A tryptophan in a loop of the target, a lipocalin/cytosolic fatty-acid binding domain-containing protein, is the most distinctive residue of this site. Hydrophobic loop residues and strands rich in lysine and arginine accompany it. The binder is a nanobody, numbered sequentially along its chain. All structures, and every verdict on how a change affects binding, are computed rather than measured.

Target sequence: MKGLAILLLITLSSFSAEKNTPVAKIELKKYAGTWYSLYSIPTIFDKGSRETITRYTLNNEGYYDVLTTYKKPSDETTYSRKSKMFPSEKGQNGELKAQFIWPIKVDYWIIELADDYSYVVVGHPDRKFLFIMSRNQKMAKNVYDEIVARCKAKGYEINKLTSQMH

Starting nanobody: EVQLVESGGGLVQAGGSLRLSCAASGFTVSSYFMGWYRQAPGKQRVVVASIFDDGFNYYPDSVKGRFTISRDNAKNTVYLQMNSLKPEDTAVYYCAKSESGFFPPDHWGQGTQVTVSS

The two are predicted to dock like this:
Amino acid sequence: MKGLAILLLITLSSFSAEKNTPVAKIELKKYAGTWYSLYSIPTIFDKGSRETITRYTLNNEGYYDVLTTYKKPSDETTYSRKSKMFPSEKGQNGELKAQFIWPIKVDYWIIELADDYSYVVVGHPDRKFLFIMSRNQKMAKNVYDEIVARCKAKGYEINKLTSQMH
Amino acid sequence: EVQLVESGGGLVQAGGSLRLSCAASGFTVSSYFMGWYRQAPGKQRVVVASIFDDGFNYYPDSVKGRFTISRDNAKNTVYLQMNSLKPEDTAVYYCAKSESGFFPPDHWGQGTQVTVSS
């Protein structure tokens, strides 16, 4: 009797990983503006960065001009980097491409977006990076914990998340 | 007038090292995105190293850990240190200048041949 109850609990706790997919729709004008990167599994472009802020400006060609500011460890100088971000050819879904170095484009998947656009979670088809970004420099701990739990269920290596130390 | 002059190419055995130099004139290398590209016969020209104006260095996985880009602002020169060379690294290597990393380079050097024998 006790062994059967334990097996049922084990099988219930062994849920399949949630699918890692971009959100079905975003409004490009509403997504534009300033995002504070609060926590990340970084890319090679932002490893070691802190206080990262990214501004997306939607241009007349229908893609974003991107300005990123950040600090390096032990350095109070503010650095900046320009890039581009392109919506998918399928329209306004959460699958975008970022470009820092011609001709290379990097998959940028909005995997979670608050209904009021107050926070966003950006990932990758192969889960190579994760960015938890907010319109504010702070995020309530319970909101953060819930986001992290959902990202873990999608197969992201949440133990690699680092704070941007805003 | 903008000029980029590469030097330091040559023939080297696999496992060896070479240092390429790109002497720039007509602009200040520290004010622009600078990159090294290579082109093997019949292939597209591909980036192998970039140095951003914010000091960030980019390398594709194929050369990461083996190649190092650097610059000497006093000499207005960009370098590519290539270690642990492989036959697959055989190509013409080009220095390039860009206004930004995401636009195609607006100026290219003449190229320098690197040949890695097995």

At the start, the binder's Tyr37, Pro104 and Pro105 gather around target Trp102, and CDR3 forms backbone hydrogen bonds with the same loop. CDR2 meets target Ile44, Phe45 and Arg81.

## Round 1

Changing binder phenylalanine 52 to isoleucine and glycine 101 to leucine is predicted to weaken binding greatly. Phe52 in CDR2 rests against target Arg81 and Ile101, while Gly101 in CDR3 shares a backbone hydrogen bond with target Trp102. The variant cannot be placed reliably, and the starting design stays.

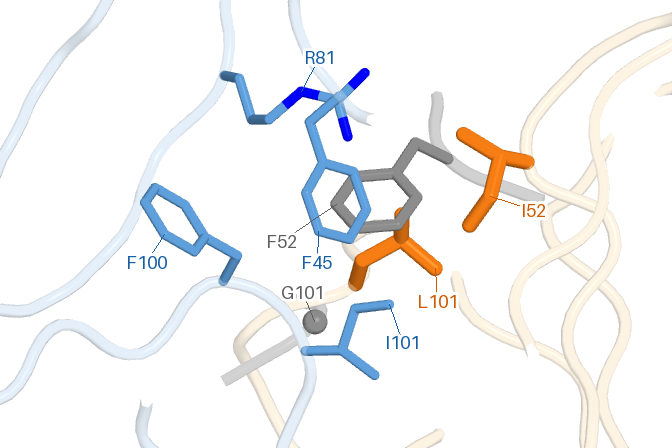
Phenylalanine 52 to isoleucine and glycine 101 to leucine, with old side chains gray, new ones orange, and target Phe45, Arg81, Phe100 and Ile101 blue. These views use one predicted model apiece and draw its polar contacts as dashes; the text follows the consensus of the predictions, so the two can differ.

## Round 2

With phenylalanine 52 to isoleucine alone, computed binding also goes down sharply. No dependable pose emerges, but a branched aliphatic chain probably cannot replace the flat ring against target Arg81 and Ile101. Phe52 stays.

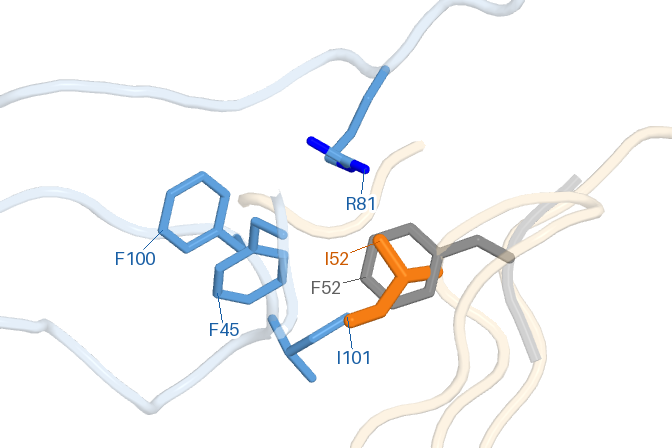
Phenylalanine 52 to isoleucine, near target Arg81 and Ile101.

## Round 3

Phenylalanine 102 to serine, in CDR3, is predicted to improve binding and is carried forward. Serine gives up target Lys82 but keeps the contacts with Ser83, Lys84 and Gln99 and the backbone bond to target Phe100. Elsewhere, binder Phe33 reaches target Ile101, and binder Tyr58 leaves target Phe45. Serine may suit this polar strand surface better than a hydrophobic ring does.

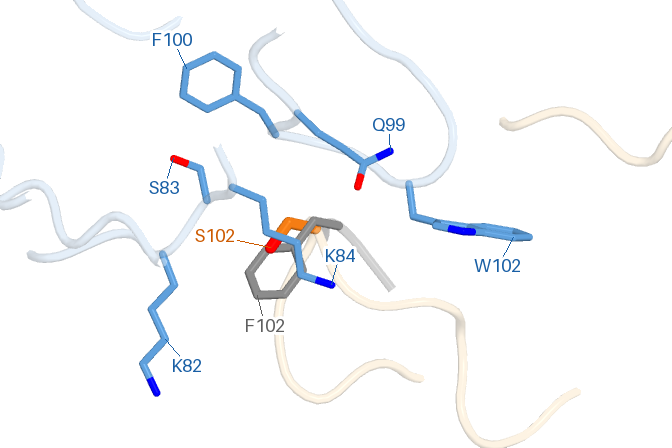
Phenylalanine 102 to serine, beside target Lys82, Ser83, Lys84 and Gln99.

## Round 4

Together, phenylalanine 33 to leucine and serine 102 to threonine are expected to hurt badly, and both are dropped. They alter CDR1's contact with target Ile101 and CDR3's contact with the strands. The modelled complex is too uncertain to show what replaces either.

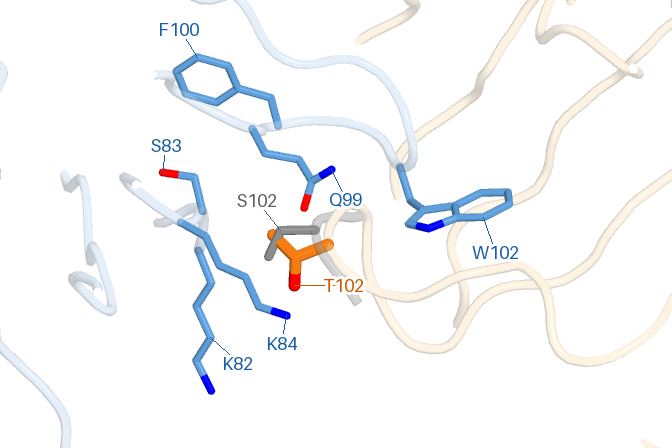
Serine 102 to threonine, beside target Ser83, Lys84 and Gln99.

## Round 5

Phenylalanine 33 to leucine with serine 102 to glutamine is predicted to impair binding relative to the best design so far, which stays. Leu33 loses target Ile101, while Gln102 keeps the backbone bond and trades target Gln99 for Lys82. Since round 4 shares Leu33, threonine is the less tolerated residue in that background, perhaps because it branches next to the backbone.

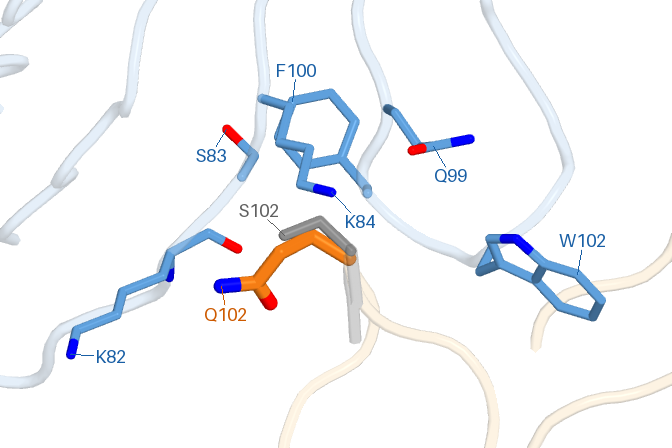
Serine 102 to glutamine, beside target Lys82, Ser83 and Lys84.

## Round 6

Computed binding goes down steeply with aspartate 54 to arginine and tyrosine 58 to glycine, and neither CDR2 change is kept. Asp54 forms a salt bridge with target Arg81 and hydrogen bonds with Tyr70 and Lys72, while Tyr58 covers target Ile44, Ile101 and Ile104. There is no trustworthy new pose, but repulsion from Arg81 and lost hydrophobic cover are both plausible.

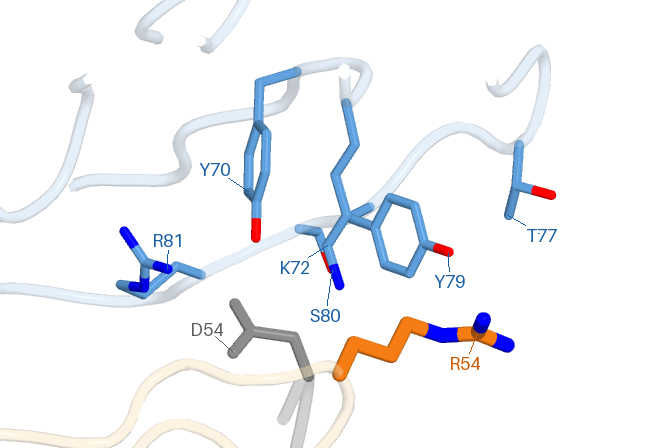
Aspartate 54 to arginine, laid onto the earlier design's pose, near target Tyr70, Lys72 and Arg81.

## Round 7

Asparagine 57 to isoleucine and phenylalanine 103 to glutamine are jointly predicted to strengthen binding, and both join the best design so far. Position 57 in CDR2 has no lasting target contact in either form. In CDR3, Phe103 leans on target Lys84, whereas Gln103 only grazes Lys84 and Trp102. These contacts do not explain the gain.

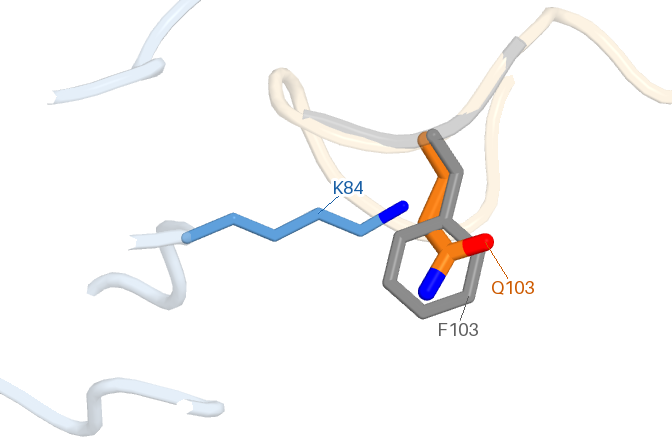
Phenylalanine 103 to glutamine, beside target Lys84.

## Round 8

Changing glutamine 103 to proline and proline 104 to glutamate is expected to hurt, and the pair is set aside. Pro103 gains packing and a backbone bond to target Trp102. Glu104 retains contact with that tryptophan and adds a salt bridge to target Lys84. However, binder Gly101 loses its backbone bond and binder Ser102 leaves target Ser83 and Lys84, which may outweigh the additions.

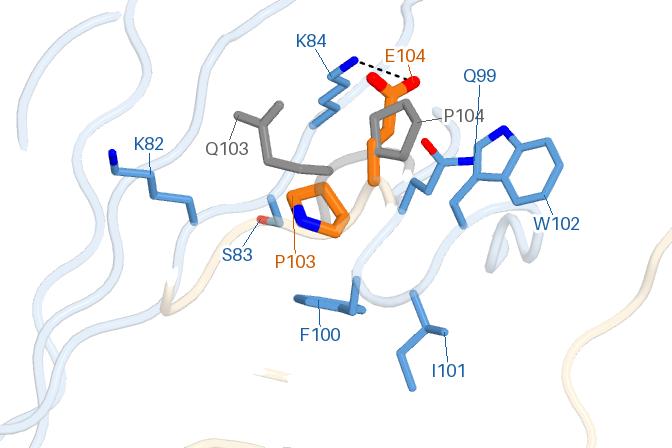
Glutamine 103 to proline and proline 104 to glutamate, with the old binder laid onto the new pose, near target Lys84 and Trp102.

## Round 9

Aspartate 54 to glycine is predicted to impair binding severely, so Asp54 stays. The backbone bond to target Lys72 survives, but the Tyr70 hydrogen bond, the Tyr79 contact and the Arg81 salt bridge disappear. This single change points to the carboxylate as an anchor, although glycine may also loosen the loop.

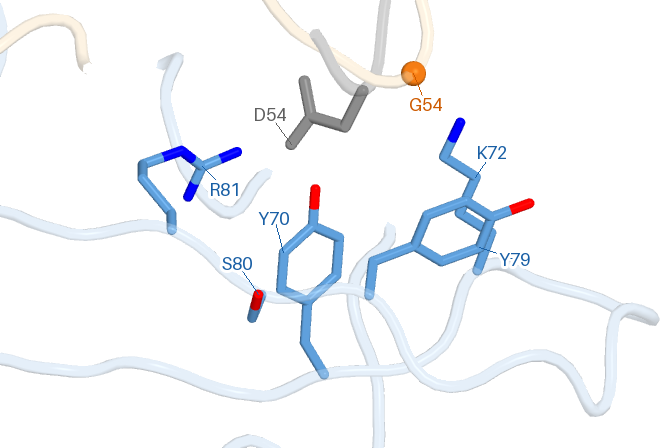
Aspartate 54 to glycine, near target Tyr70, Lys72, Tyr79 and Arg81.

## Round 10

With phenylalanine 33 to valine and serine 102 to tyrosine, computed binding goes down, and neither is retained. Val33 no longer holds target Ile101, and binder Phe52 loses a contact with target Phe45. Tyr102 keeps the backbone bond and packs against target Lys82 and Phe100 in place of Gln99. Either change could be responsible.

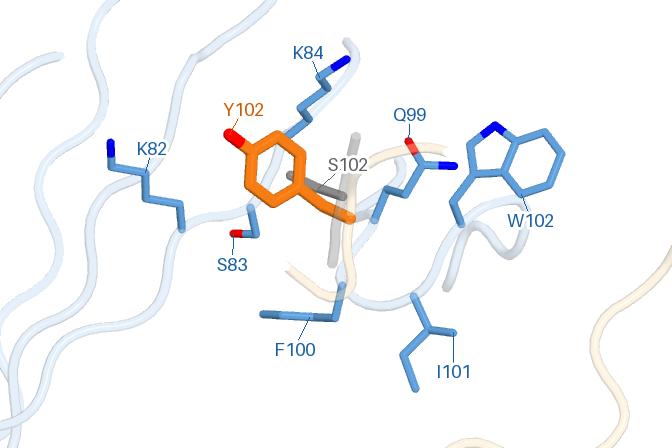
Serine 102 to tyrosine, beside target Lys82, Ser83, Lys84 and Phe100.

## Round 11

Phenylalanine 56 to valine with glycine 101 to leucine is predicted to weaken binding and is not adopted. In CDR2, Phe56 covers target Ile44 and Phe45, but the shorter valine only brushes Ile44. Leu101 keeps its backbone bond and meets target Ile101, which binder Phe33 loses. Binder Asp54 exchanges its hydrogen bonds for a salt bridge with target Lys72. The new contacts apparently do not repay the losses.

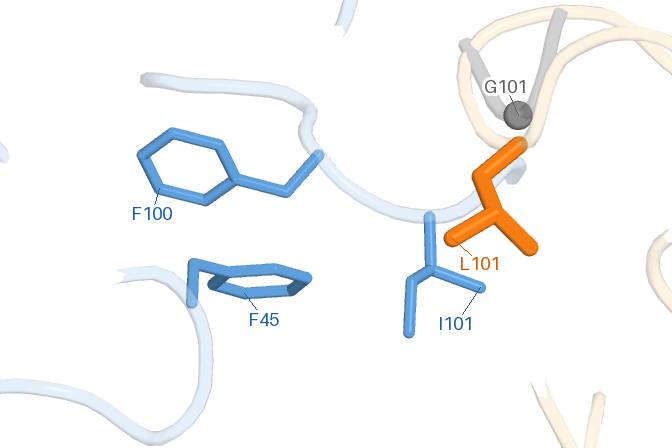
Glycine 101 to leucine, near target Phe45, Phe100 and Ile101.

## Round 12

Phenylalanine 52 to leucine and glycine 101 to asparagine are expected to hurt greatly as a pair, and both are discarded. Leu52 keeps target Arg81 but loses Phe45 and Ile101. Asn101 adds hydrogen bonds to the backbone of target Lys82 and Phe100, yet binder Ser102 loses its own bond to the latter. The result fits a need for the ring at 52, though asparagine may contribute.

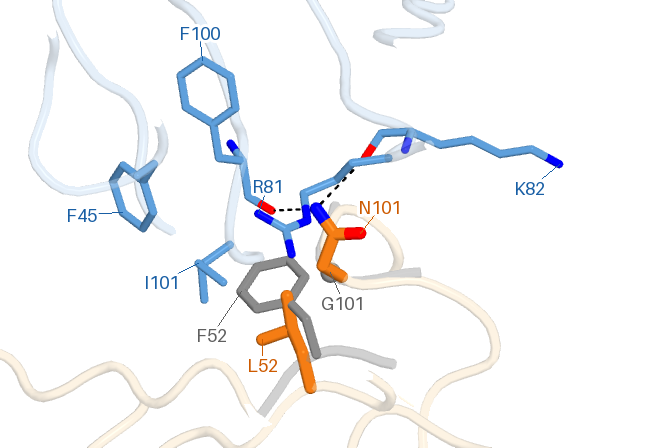
Phenylalanine 52 to leucine and glycine 101 to asparagine, near target Phe45, Arg81, Lys82 and Ile101.

## Round 13

Computed binding goes up with phenylalanine 56 to leucine and serine 100 to phenylalanine, and both are carried forward. Unlike valine, Leu56 still reaches target Ile44 and Phe45. The binder's new Phe100, in CDR3, lies against target Lys82, as serine does. Binder Ser102 gains packing against target Phe100, and binder Gln103 gains a hydrogen bond to target Lys84. CDR3 may be better seated, but neither change can be credited alone.

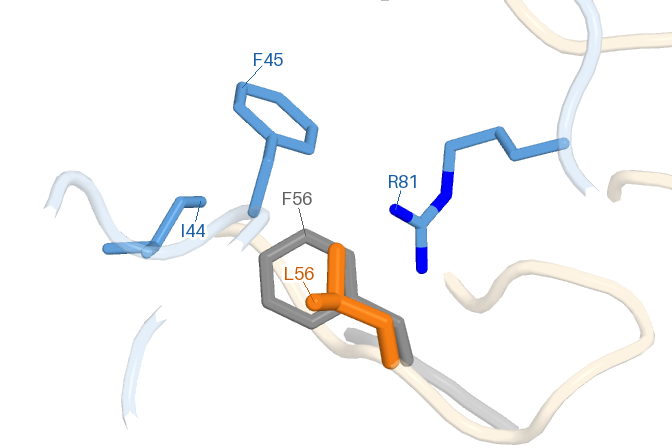
Phenylalanine 56 to leucine, near target Ile44, Phe45 and Arg81.

## Round 14

Changing phenylalanine 33 to arginine and proline 104 to serine is predicted to weaken binding sharply, leaving the best design so far unchanged. Packing by position 33 on target Ile101, and by position 104 on target Trp102, fades to a glancing touch. Binder Gly101 switches its backbone bond from target Trp102 to Lys82. Polar side chains probably suit this hydrophobic loop poorly.

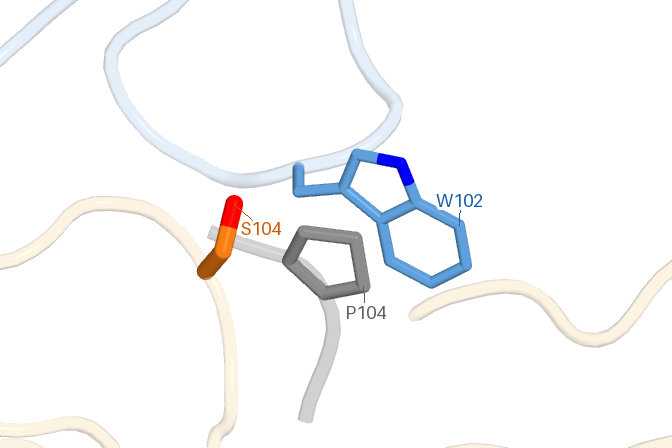
Proline 104 to serine, beside target Trp102.

## Round 15

Proline 104 to tryptophan is predicted to impair binding and is not kept. The large ring extends its contacts beyond target Trp102 to Ser83, Lys84, Gln99 and Phe100, but the pose shifts. Binder Tyr37 loses its hydrogen bond to the target Trp102 backbone, and binder Asp54 loses those to Tyr70 and Lys72, despite gaining a salt bridge with the latter. The added bulk seems to displace the binder.

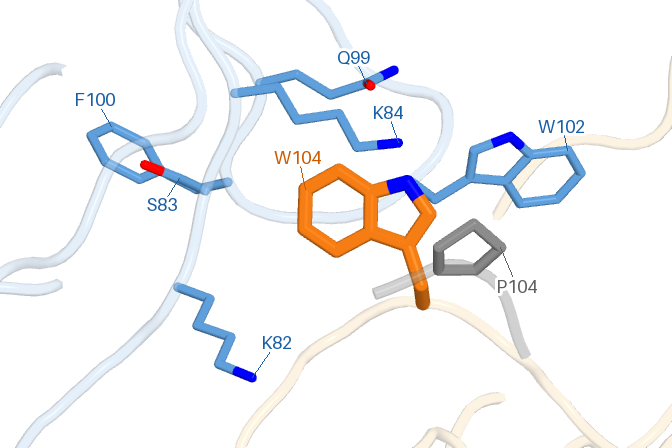
Proline 104 to tryptophan, with the old binder laid onto the new pose, near target Lys84, Gln99 and Trp102.

## The resulting design

The best design overall comes from round 13, with a confidently modelled interface and predicted binding far above that of the start. It carries phenylalanine 56 to leucine, asparagine 57 to isoleucine, serine 100 to phenylalanine, phenylalanine 102 to serine and phenylalanine 103 to glutamine.

Final nanobody: EVQLVESGGGLVQAGGSLRLSCAASGFTVSSYFMGWYRQAPGKQRVVVASIFDDGLIYYPDSVKGRFTISRDNAKNTVYLQMNSLKPEDTAVYYCAKSEFGSQPPDHWGQGTQVTVSS

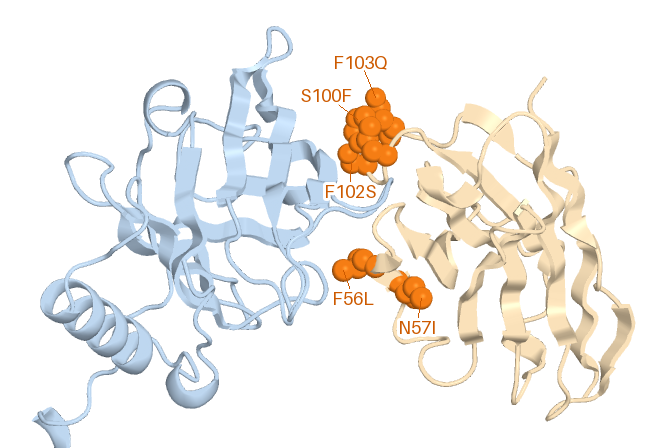
The whole final complex, with the target pale blue, the binder pale orange and side chains that differ from the start as orange spheres.

In CDR2, the predictions favor an aromatic ring at 52 against target Phe45, Arg81 and Ile101, and an aspartate at 54 facing target Tyr70 and Arg81. Single changes support both. Paired changes suggest, less firmly, covering the target's hydrophobic loops with binder Phe33, Tyr58 and a nonpolar residue of at least leucine's reach at 56.

In CDR3, they favor Gly101 and Ser102 pairing with the target backbone, and a compact Pro104 joining Pro105 and framework Tyr37 around target Trp102. Binder Phe100 and Gln103 are accommodated beside the target's lysines, though neither is tested alone. The predictions argue against aliphatic replacements at 52, removing the acid at 54, and polar or bulky residues at 104. Extra contacts are not expected to help when they cost the existing hydrogen bonds.